Researcher: The target is a bacterial PLD phosphodiesterase domain-containing protein, possibly a single domain of it. The site spans helices, strands and loops, mixing hydrophobic and charged residues.

The target sequence is: MSEMFNLLTGYSQGHRWERLLLAPVALREKVIALIDRERAHAEAGHPARIVVKMNSLVEPSVIDALYRASQAGVTVELVIRGICCLKPGIPCVSSGIRVTSIVDKFLEHSRVFYFENDGNPDIYLGSADWMPRNFFRRIEVMFPIEDERLKQRVMEEILPVTLADNVKARELRSDGTYARVAPPDGGPVVRSQQVFQSLAREAARESVELVRRLAPIQRRPKARAGDPERQLNPA

The starting minibinder, with 76 residues in three helices, is: GDEEEFEELREEFYTAAHPFMPEARKALNSPRRRELYARFQELLLNSMLFASSPDDFREALEILERIEREFEAAGR

Predicted complex (target, then binder):
């Protein structure tokens, strides 16, 4: 009998702990293993890179793994909206780690995890921050993106726009203070939430088309996102 | 408030999506199922990166349910 979709008990205390003990423990161990894999690539003399976007970074065992990865030469770029307990830019500890924070107009809780993996990148999307409580909640997961076109979107569009934000981004310094990231003279001004709003409008049109293809009887796209062809798009 | 409802629906969406992924990956036995799986991953990406309201996740849950239903039907 497949254990998947065992919704009978949903979040019962017994079933929750069985899934949480497997999922939360496996999730933290998987995160550390992915970080250590990048460290091993760097130790072998290969380029190694980690890019993470999430809300909070608190878990000491993950922070220690990131420090060890930096010490081995892994480039680590963290976009942490809220609490970050990691100290970047400490010589001999975290000199390969940069931390930025982007707080803008909209509540945005996207979590994207990129691991270079010696040219065969692993990309995850998830609901989990890297903090103790998130590793013990059943709803905190990381999903591998396996479709190559979607991986390219993340690598060429999502992460670059996030890392390029120079309007709302602040860089965390080793002393715990933040400094505003300013646009270069004459260079592009990037406000990532505005760029993502444009991308979201394009994605909404794609979602309406997906719904039409799935249903044998056509659903009204406007009931969800409005008419993407002639009428207003959701703002 | 809306912030709490947003987080609850986001968590509900990911909880629903999590068990589907590993079982679907094992059963990509037709072009239709592979297409639906690609659409599932696109739904994940767009929802996680661009959803900004509780209604966005309600819509995502509906689309996920339809993908799951069509995926099961395509394996017959």
């Amino acid at each position: 009998m497949s254990e998947m979709f065992n919704l009978l008990t949903g979040y019962s205390q017994g079933h929750r702990w069985e899934r949480l003990l497997l999922a939360p423990v496996a999730l933290r161990e998987k995160v550390i293993a992915l970080i250590d894999r990048e460290r091993a690539h760097a130790e072998a003399g290969h380029p190694a890179r980690i890019v993470v976007k999430m809300n909070s970074l608190v878990e000491p065992s993950v922070i220690d793994a990131l420090y060890r990865a930096s010490q081995a030469g892994v480039t680590v770029e963290l976009v942490i909206r809220g609490i970050c307990c990691l100290k970047p830019g400490i010589p001999c500890v975290s000199s390969g780690i940069r931390v930025t924070s982007i707080v803008d107009k909209f509540l945005e809780h996207s979590r994207v995890f990129y691991f270079e993996n010696d040219g065969n990148p692993d990309i995850y999307l998830g609901s989990a921050d890297w903090m103790p409580r998130n590793f013990f909640r059943r709803i905190e997961v990381m999903f591998p993106i396996e479709d190559e076109r979607l991986k390219q979107r993340v690598m060429e569009e999502i992460l670059p726009v996030t890392l390029a934000d120079n309007v709302k981004a602040r860089e965390l310094r080793s002393d715990g203070t933040y400094a505003r990231v300013a646009p270069p003279d004459g260079g592009p001004v990037v406000r990532s939430q505005q760029v993502f709003q444009s991308l979201a409008r394009e994605a909404a049109r794609e979602s309406v088309e997906l719904v039409r293809r799935l249903a044998p009887i056509q659903r009204r796209p406007k009931a969800r996102a409005g008419d993407p062809e002639r009428q207003l798009n959701p703002a | 408030g809306d912030e709490e409802e947003f987080e609850e629906l986001r968590e509900e969406f990911y909880t629903a999506a999590h068990p589907f992924m590993p079982e679907a990956r094992k059963a990509l036995n037709s072009p239709r199922r592979r297409e639906l799986y690609a659409r599932f991953q696109e739904l994940l990406l767009n929802s996680m990166l661009f959803a900004s309201s509780p209604d966005d996740f309600r819509e995502a849950l509906e689309i996920l349910e339809r993908i799951e239903r069509e995926f099961e039907a395509a394996g017959r």

Modeller: However plausible, the structures and binding effects here are all computed, not measured. Each step is compared with the template, the best design so far.

Researcher: What does F6I+E11N do? In helix 1, F6 rests against target H109, and E11 grazes target I139.

Modeller: Predicted binding is essentially unchanged, so the template stays. I6 and N11 only brush target H109 and S127, respectively. The binder shifts and its E7 loses a hydrogen bond to H109, suggesting this edge tolerates looser contact.

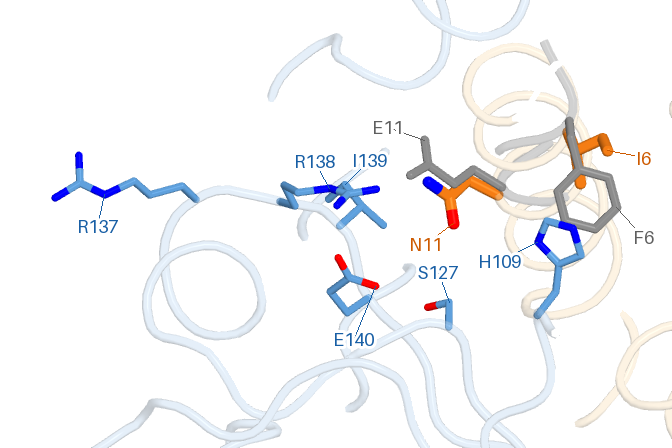
F6I+E11N near target H109, S127 and I139, with old side chains gray, new ones orange and target residues blue. These views use one predicted model apiece and draw its polar contacts as dashes; a bond that most other predictions lack is treated as absent in the text.

Researcher: And L45D? This helix 2 leucine lies against target L125, L150 and R153.

Modeller: It is predicted to diminish binding and is dropped. The binder cannot be placed reliably, probably because burying a carboxylate among leucines is costly, even with an arginine nearby.

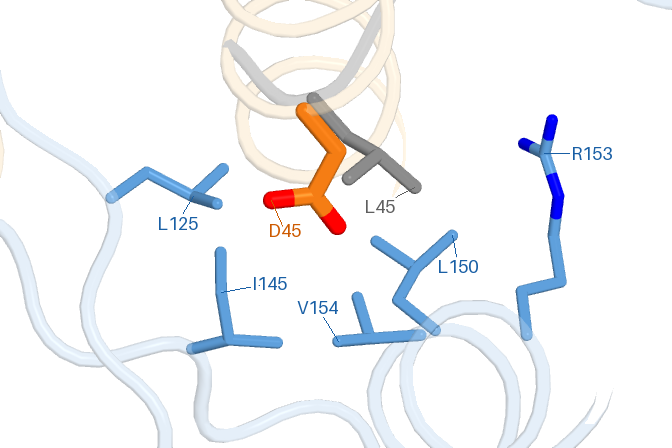
L45D overlaid on the earlier pose, near target L125, L150 and R153.

Researcher: What about H18Y+A51G? H18 touches target V141 and F143, while A51, in a loop, has no stable contact.

Modeller: Predicted binding is weaker, and the pair is set aside. With the binder's placement uncertain, contacts cannot tell us which mutation is responsible.

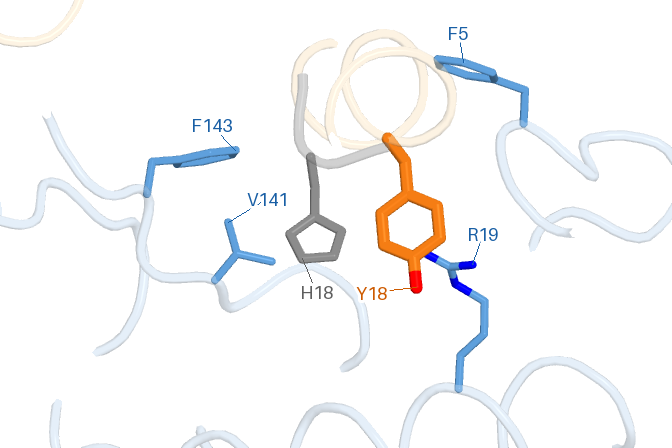
H18Y overlaid on the earlier pose, near target V141 and F143.

Researcher: How does P22V fare? The proline sits in helix 1 without consistently touching the target.

Modeller: It brings a large predicted gain and becomes the template. Valine makes no lasting contact either, though binder L49 now reaches target L125. Proline lacks the backbone hydrogen that helices use for bonding, so replacing it may steady the helix and position the interface better.

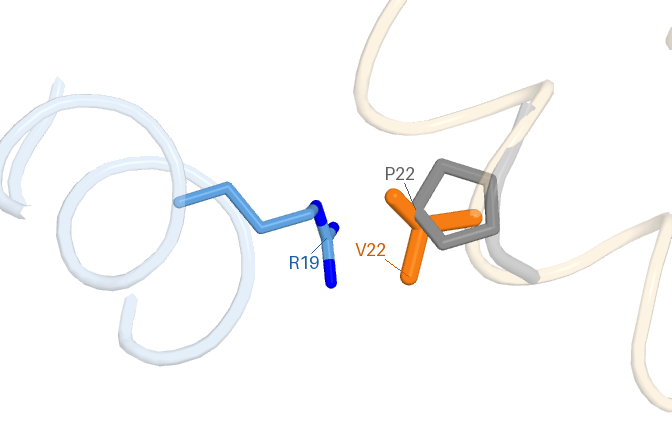
P22V with target R19.

Researcher: In helix 2, Y37 hydrogen-bonds to target E146. What happens with Y37Q?

Modeller: Predicted affinity decreases sharply, so tyrosine stays. Glutamine finds no regular partner, and the binder moves. Its A38 and E42 gain contacts, but its Y14 and A17 leave target F143. Tyrosine's reach and rigidity may hold the binder in register.

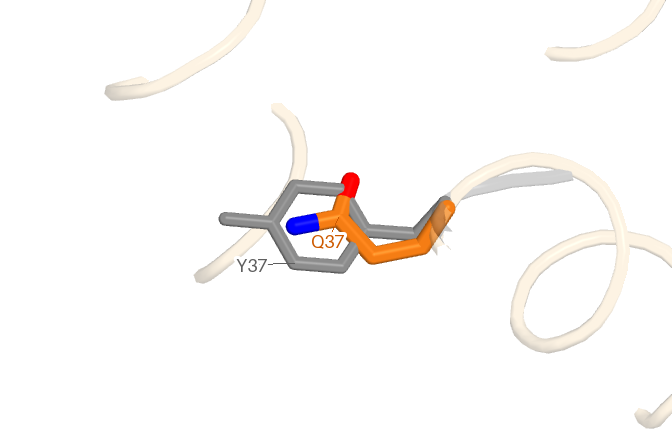
Y37Q, with the old binder overlaid on the new pose and no target residue close enough to draw.

Researcher: What of H18Y+E59L? H18 now touches target R19, V141 and F143; E59, in helix 3, has no settled contact.

Modeller: The pair is predicted to boost binding, and both carry forward. Y18 keeps target V141 and F143, adds L21 and L22, and hydrogen-bonds to the backbone of target E18. Binder L59 and I63 meet target S207, although binder Q41 loses some contacts. Broader packing probably helps, but neither mutation is isolated, and H18Y also appears in the earlier predicted loss.

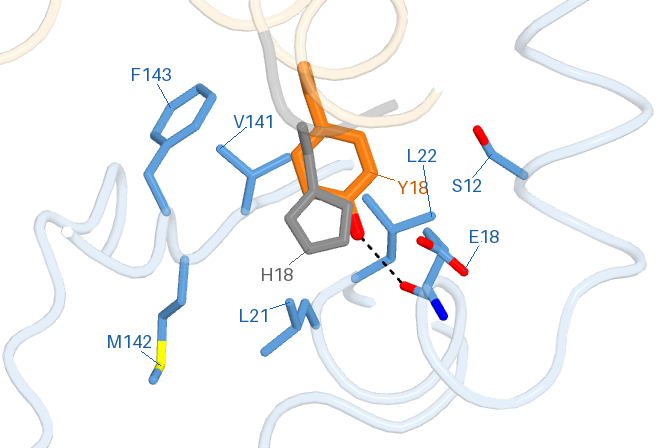
H18Y among target E18, L21, L22, V141 and F143.

Researcher: And L45Y, replacing the leucine against target L125, L150 and R153?

Modeller: Predicted affinity increases, making this the template. Y45 contacts target L150, R153 and V154. As the binder resettles, its Y37 presses against target E146 and its N46 loses a hydrogen bond to R153. The ring plausibly fills this largely hydrophobic patch better, without aspartate's charge.

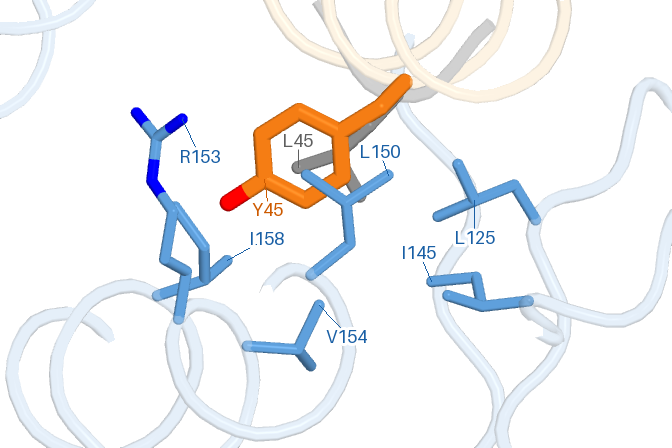
L45Y beside target L150, R153 and V154.

Researcher: R25, in helix 1, forms a salt bridge with target E146. What does R25G do?

Modeller: Predicted binding holds level, and the template stands. The bridge disappears, and binder M21 replaces Y37 in packing against E146. The salt bridge seems dispensable, perhaps because that rearrangement compensates.

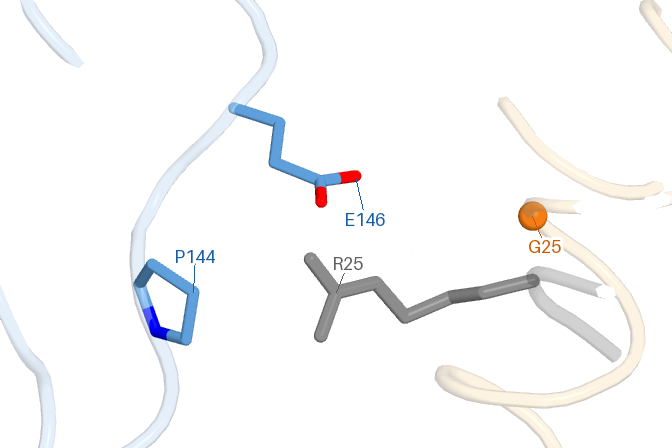
R25G near target P144 and E146.

Researcher: How about A16G, at a helix 1 position with no persistent target contact?

Modeller: There is no clear predicted change, so alanine remains. Glycine also stays clear of the target, while binder R25 settles against target E146. The helix apparently tolerates some flexibility here.

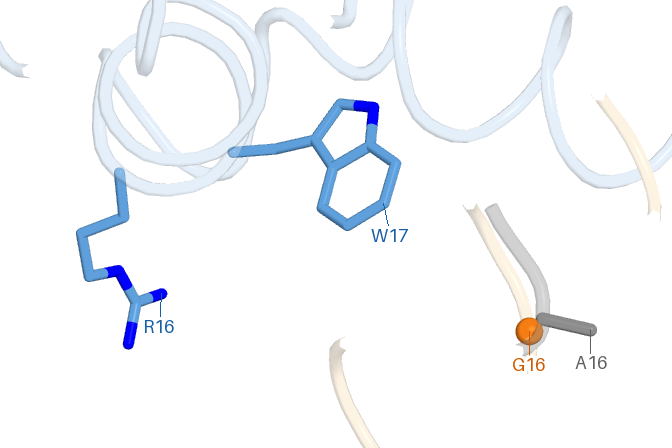
A16G near target R16 and W17.

Researcher: E70, in helix 3, touches target L214 and A215 and hydrogen-bonds to the latter's backbone. What follows from E70R?

Modeller: Predicted affinity is about the same, and E70 stays. Arginine retains the L214 contact and a backbone bond to A215, so the sign of the charge seems unimportant.

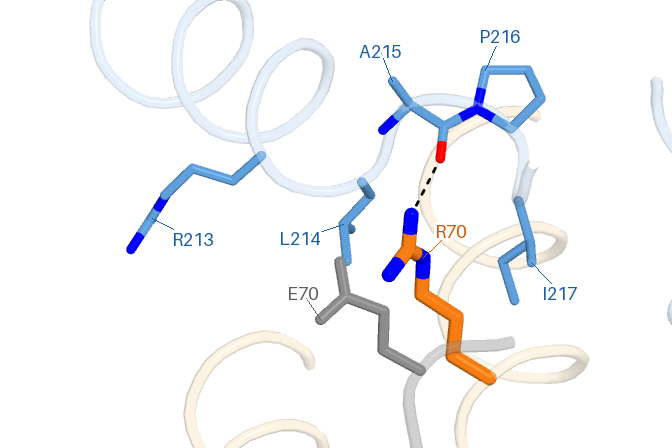
E70R beside target L214 and A215.

Researcher: And E62D? This helix 3 glutamate only skims target V211 and I217.

Modeller: The prediction is neutral, leaving the template in place. The shorter aspartate skims just I217. Binder L59 and R66 lose contacts with target V211, apparently at little cost.

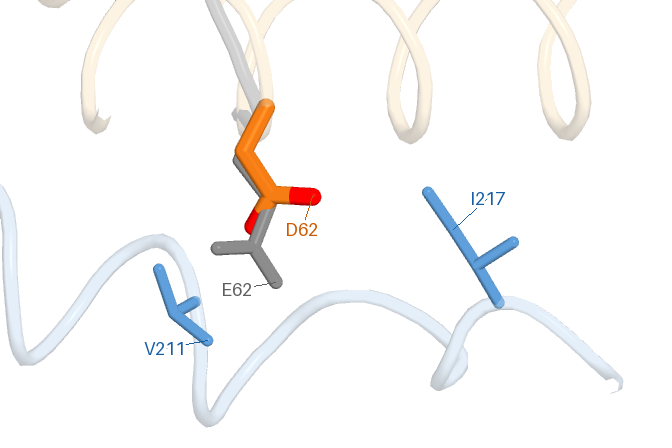
E62D near target V211 and I217.

Researcher: What about M48V+L49Y in helix 2? M48 lies against target L125 and S127, and L49 against target L125 and I158.

Modeller: That gives a large predicted loss and is discarded. V48 touches target L125, G126 and F143. Y49 keeps leucine's partners, adds target S110 and V112, and hydrogen-bonds to target K53. However, binder E7 and R10 lose hydrogen bonds to target H109 and S127. Tyrosine may be too bulky or polar here, or branched valine may suit the helix poorly; their effects cannot be separated.

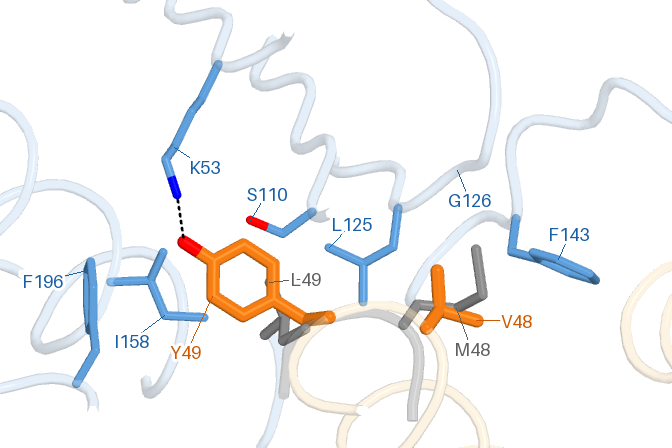
M48V+L49Y among target K53, L125, F143 and I158.

Researcher: Y45F removes the hydroxyl from the ring against target L150, R153 and V154. What results?

Modeller: Predicted binding is comparable, and tyrosine is retained. Phenylalanine keeps those partners and adds target I145, suggesting that the ring matters more than the hydroxyl.

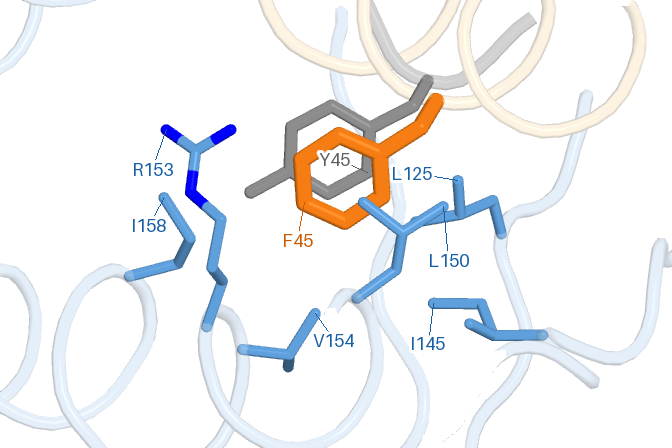
Y45F beside target I145, L150, R153 and V154.

Researcher: And E11K+E65M? E11 has no regular partner now, while E65, in helix 3, touches target I217.

Modeller: Predicted affinity hardly moves, so neither is adopted. The binder repositions, but K11 remains free and M65 still meets I217. That contact probably needs side-chain length more than charge.

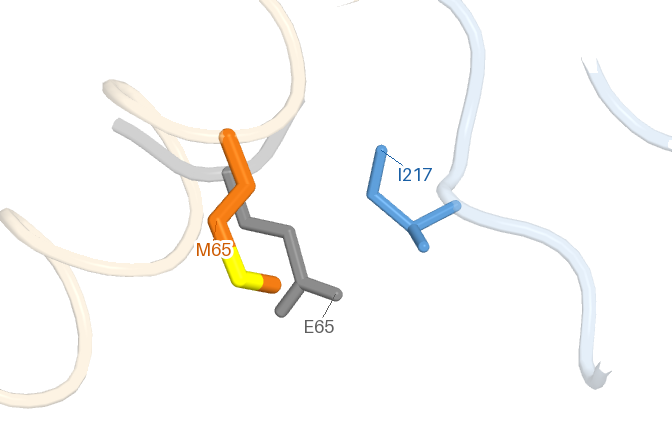
E65M beside target I217.

Researcher: What does E68Y do, where helix 3 has no sustained target contact?

Modeller: It leaves predicted binding much as it is and is not kept. Tyrosine reaches target M4 and L8, but contacts so near a possibly mobile chain end may be worth little.

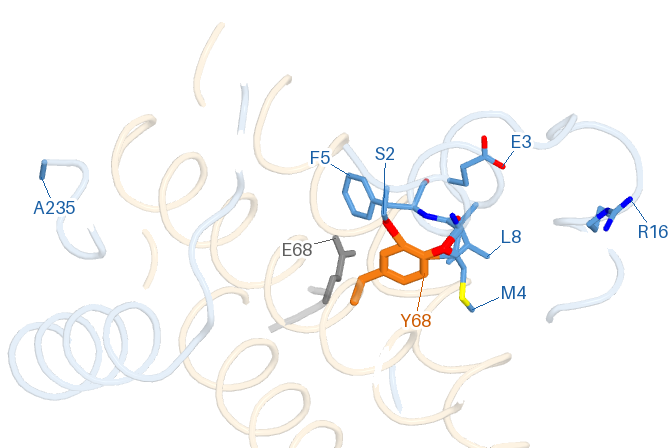
E68Y near target M4 and L8.

Researcher: How does E12P+Y45W fare? E12, in helix 1, lacks a stable contact; Y45 touches target L150, R153 and V154.

Modeller: Predicted binding is weaker, so the template holds. P12 stays off the target, while W45 keeps tyrosine's partners and adds target I158. Despite some new contacts elsewhere, binder L49 loses I158, and binder E7 and N46 lose their bonds to target H109 and E206. Proline may distort the helix, or tryptophan may crowd its neighbours.

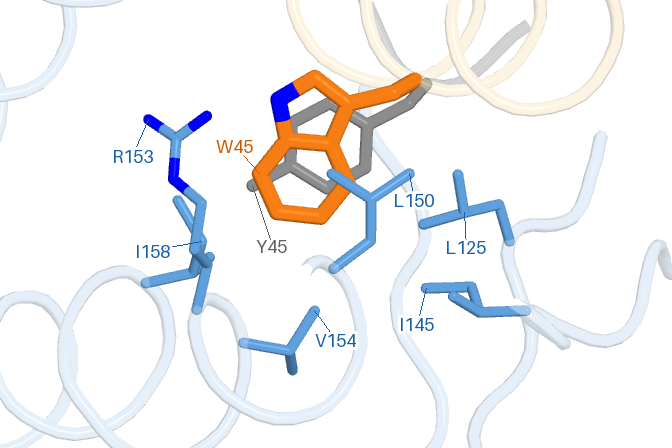
Y45W among target L150, R153, V154 and I158.

Researcher: And E42R+E62Y? E42, in helix 2, forms a salt bridge with target R149, and E62 grazes target V211 and I217.

Modeller: No real change in binding is predicted, and the pair is left out. R42 pairs with target E206 but approaches the positive target R153, effects that may cancel. Y62 rests on I217, while binder L59 loses V211.

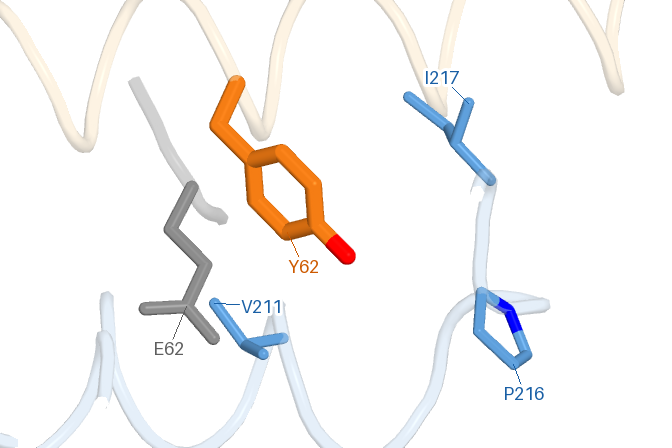
E62Y near target V211, P216 and I217.

Researcher: Which design is best overall?

Modeller: The one carrying H18Y+P22V+L45Y+E59L, with a confidently modelled interface and much stronger predicted binding than the start.

Its sequence is: GDEEEFEELREEFYTAAYPFMVEARKALNSPRRRELYARFQELLYNSMLFASSPDDFRLALEILERIEREFEAAGR

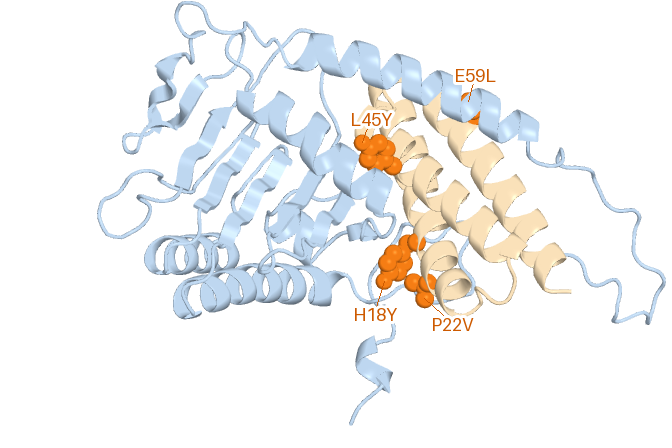
The final complex, with the target pale blue, the binder pale orange and side chains that differ from the start as orange spheres.

Researcher: What does this target want from a binder?

Modeller: The predictions favor a hydrophobic face on helix 2. That means tyrosine or phenylalanine at 45 against target L150, R153 and V154, with binder M48, L49 and F50 covering the patch around target L125 and I158. They also favor keeping binder Y37 for its hydrogen bond to target E146.

On either side, binder Y14 and Y18 cover target V141 and F143, while binder L59 and I63 meet target S207 and V211, though their individual contributions are unresolved. Valine is strongly preferred to proline at binder position 22, even without direct contact.

The predictions argue against aspartate at 45, glutamine at 37, and the pairs M48V+L49Y, E12P+Y45W and H18Y+A51G. Changing charges or adding contacts around the rim brings little predicted benefit compared with well-fitted central packing on sound helices.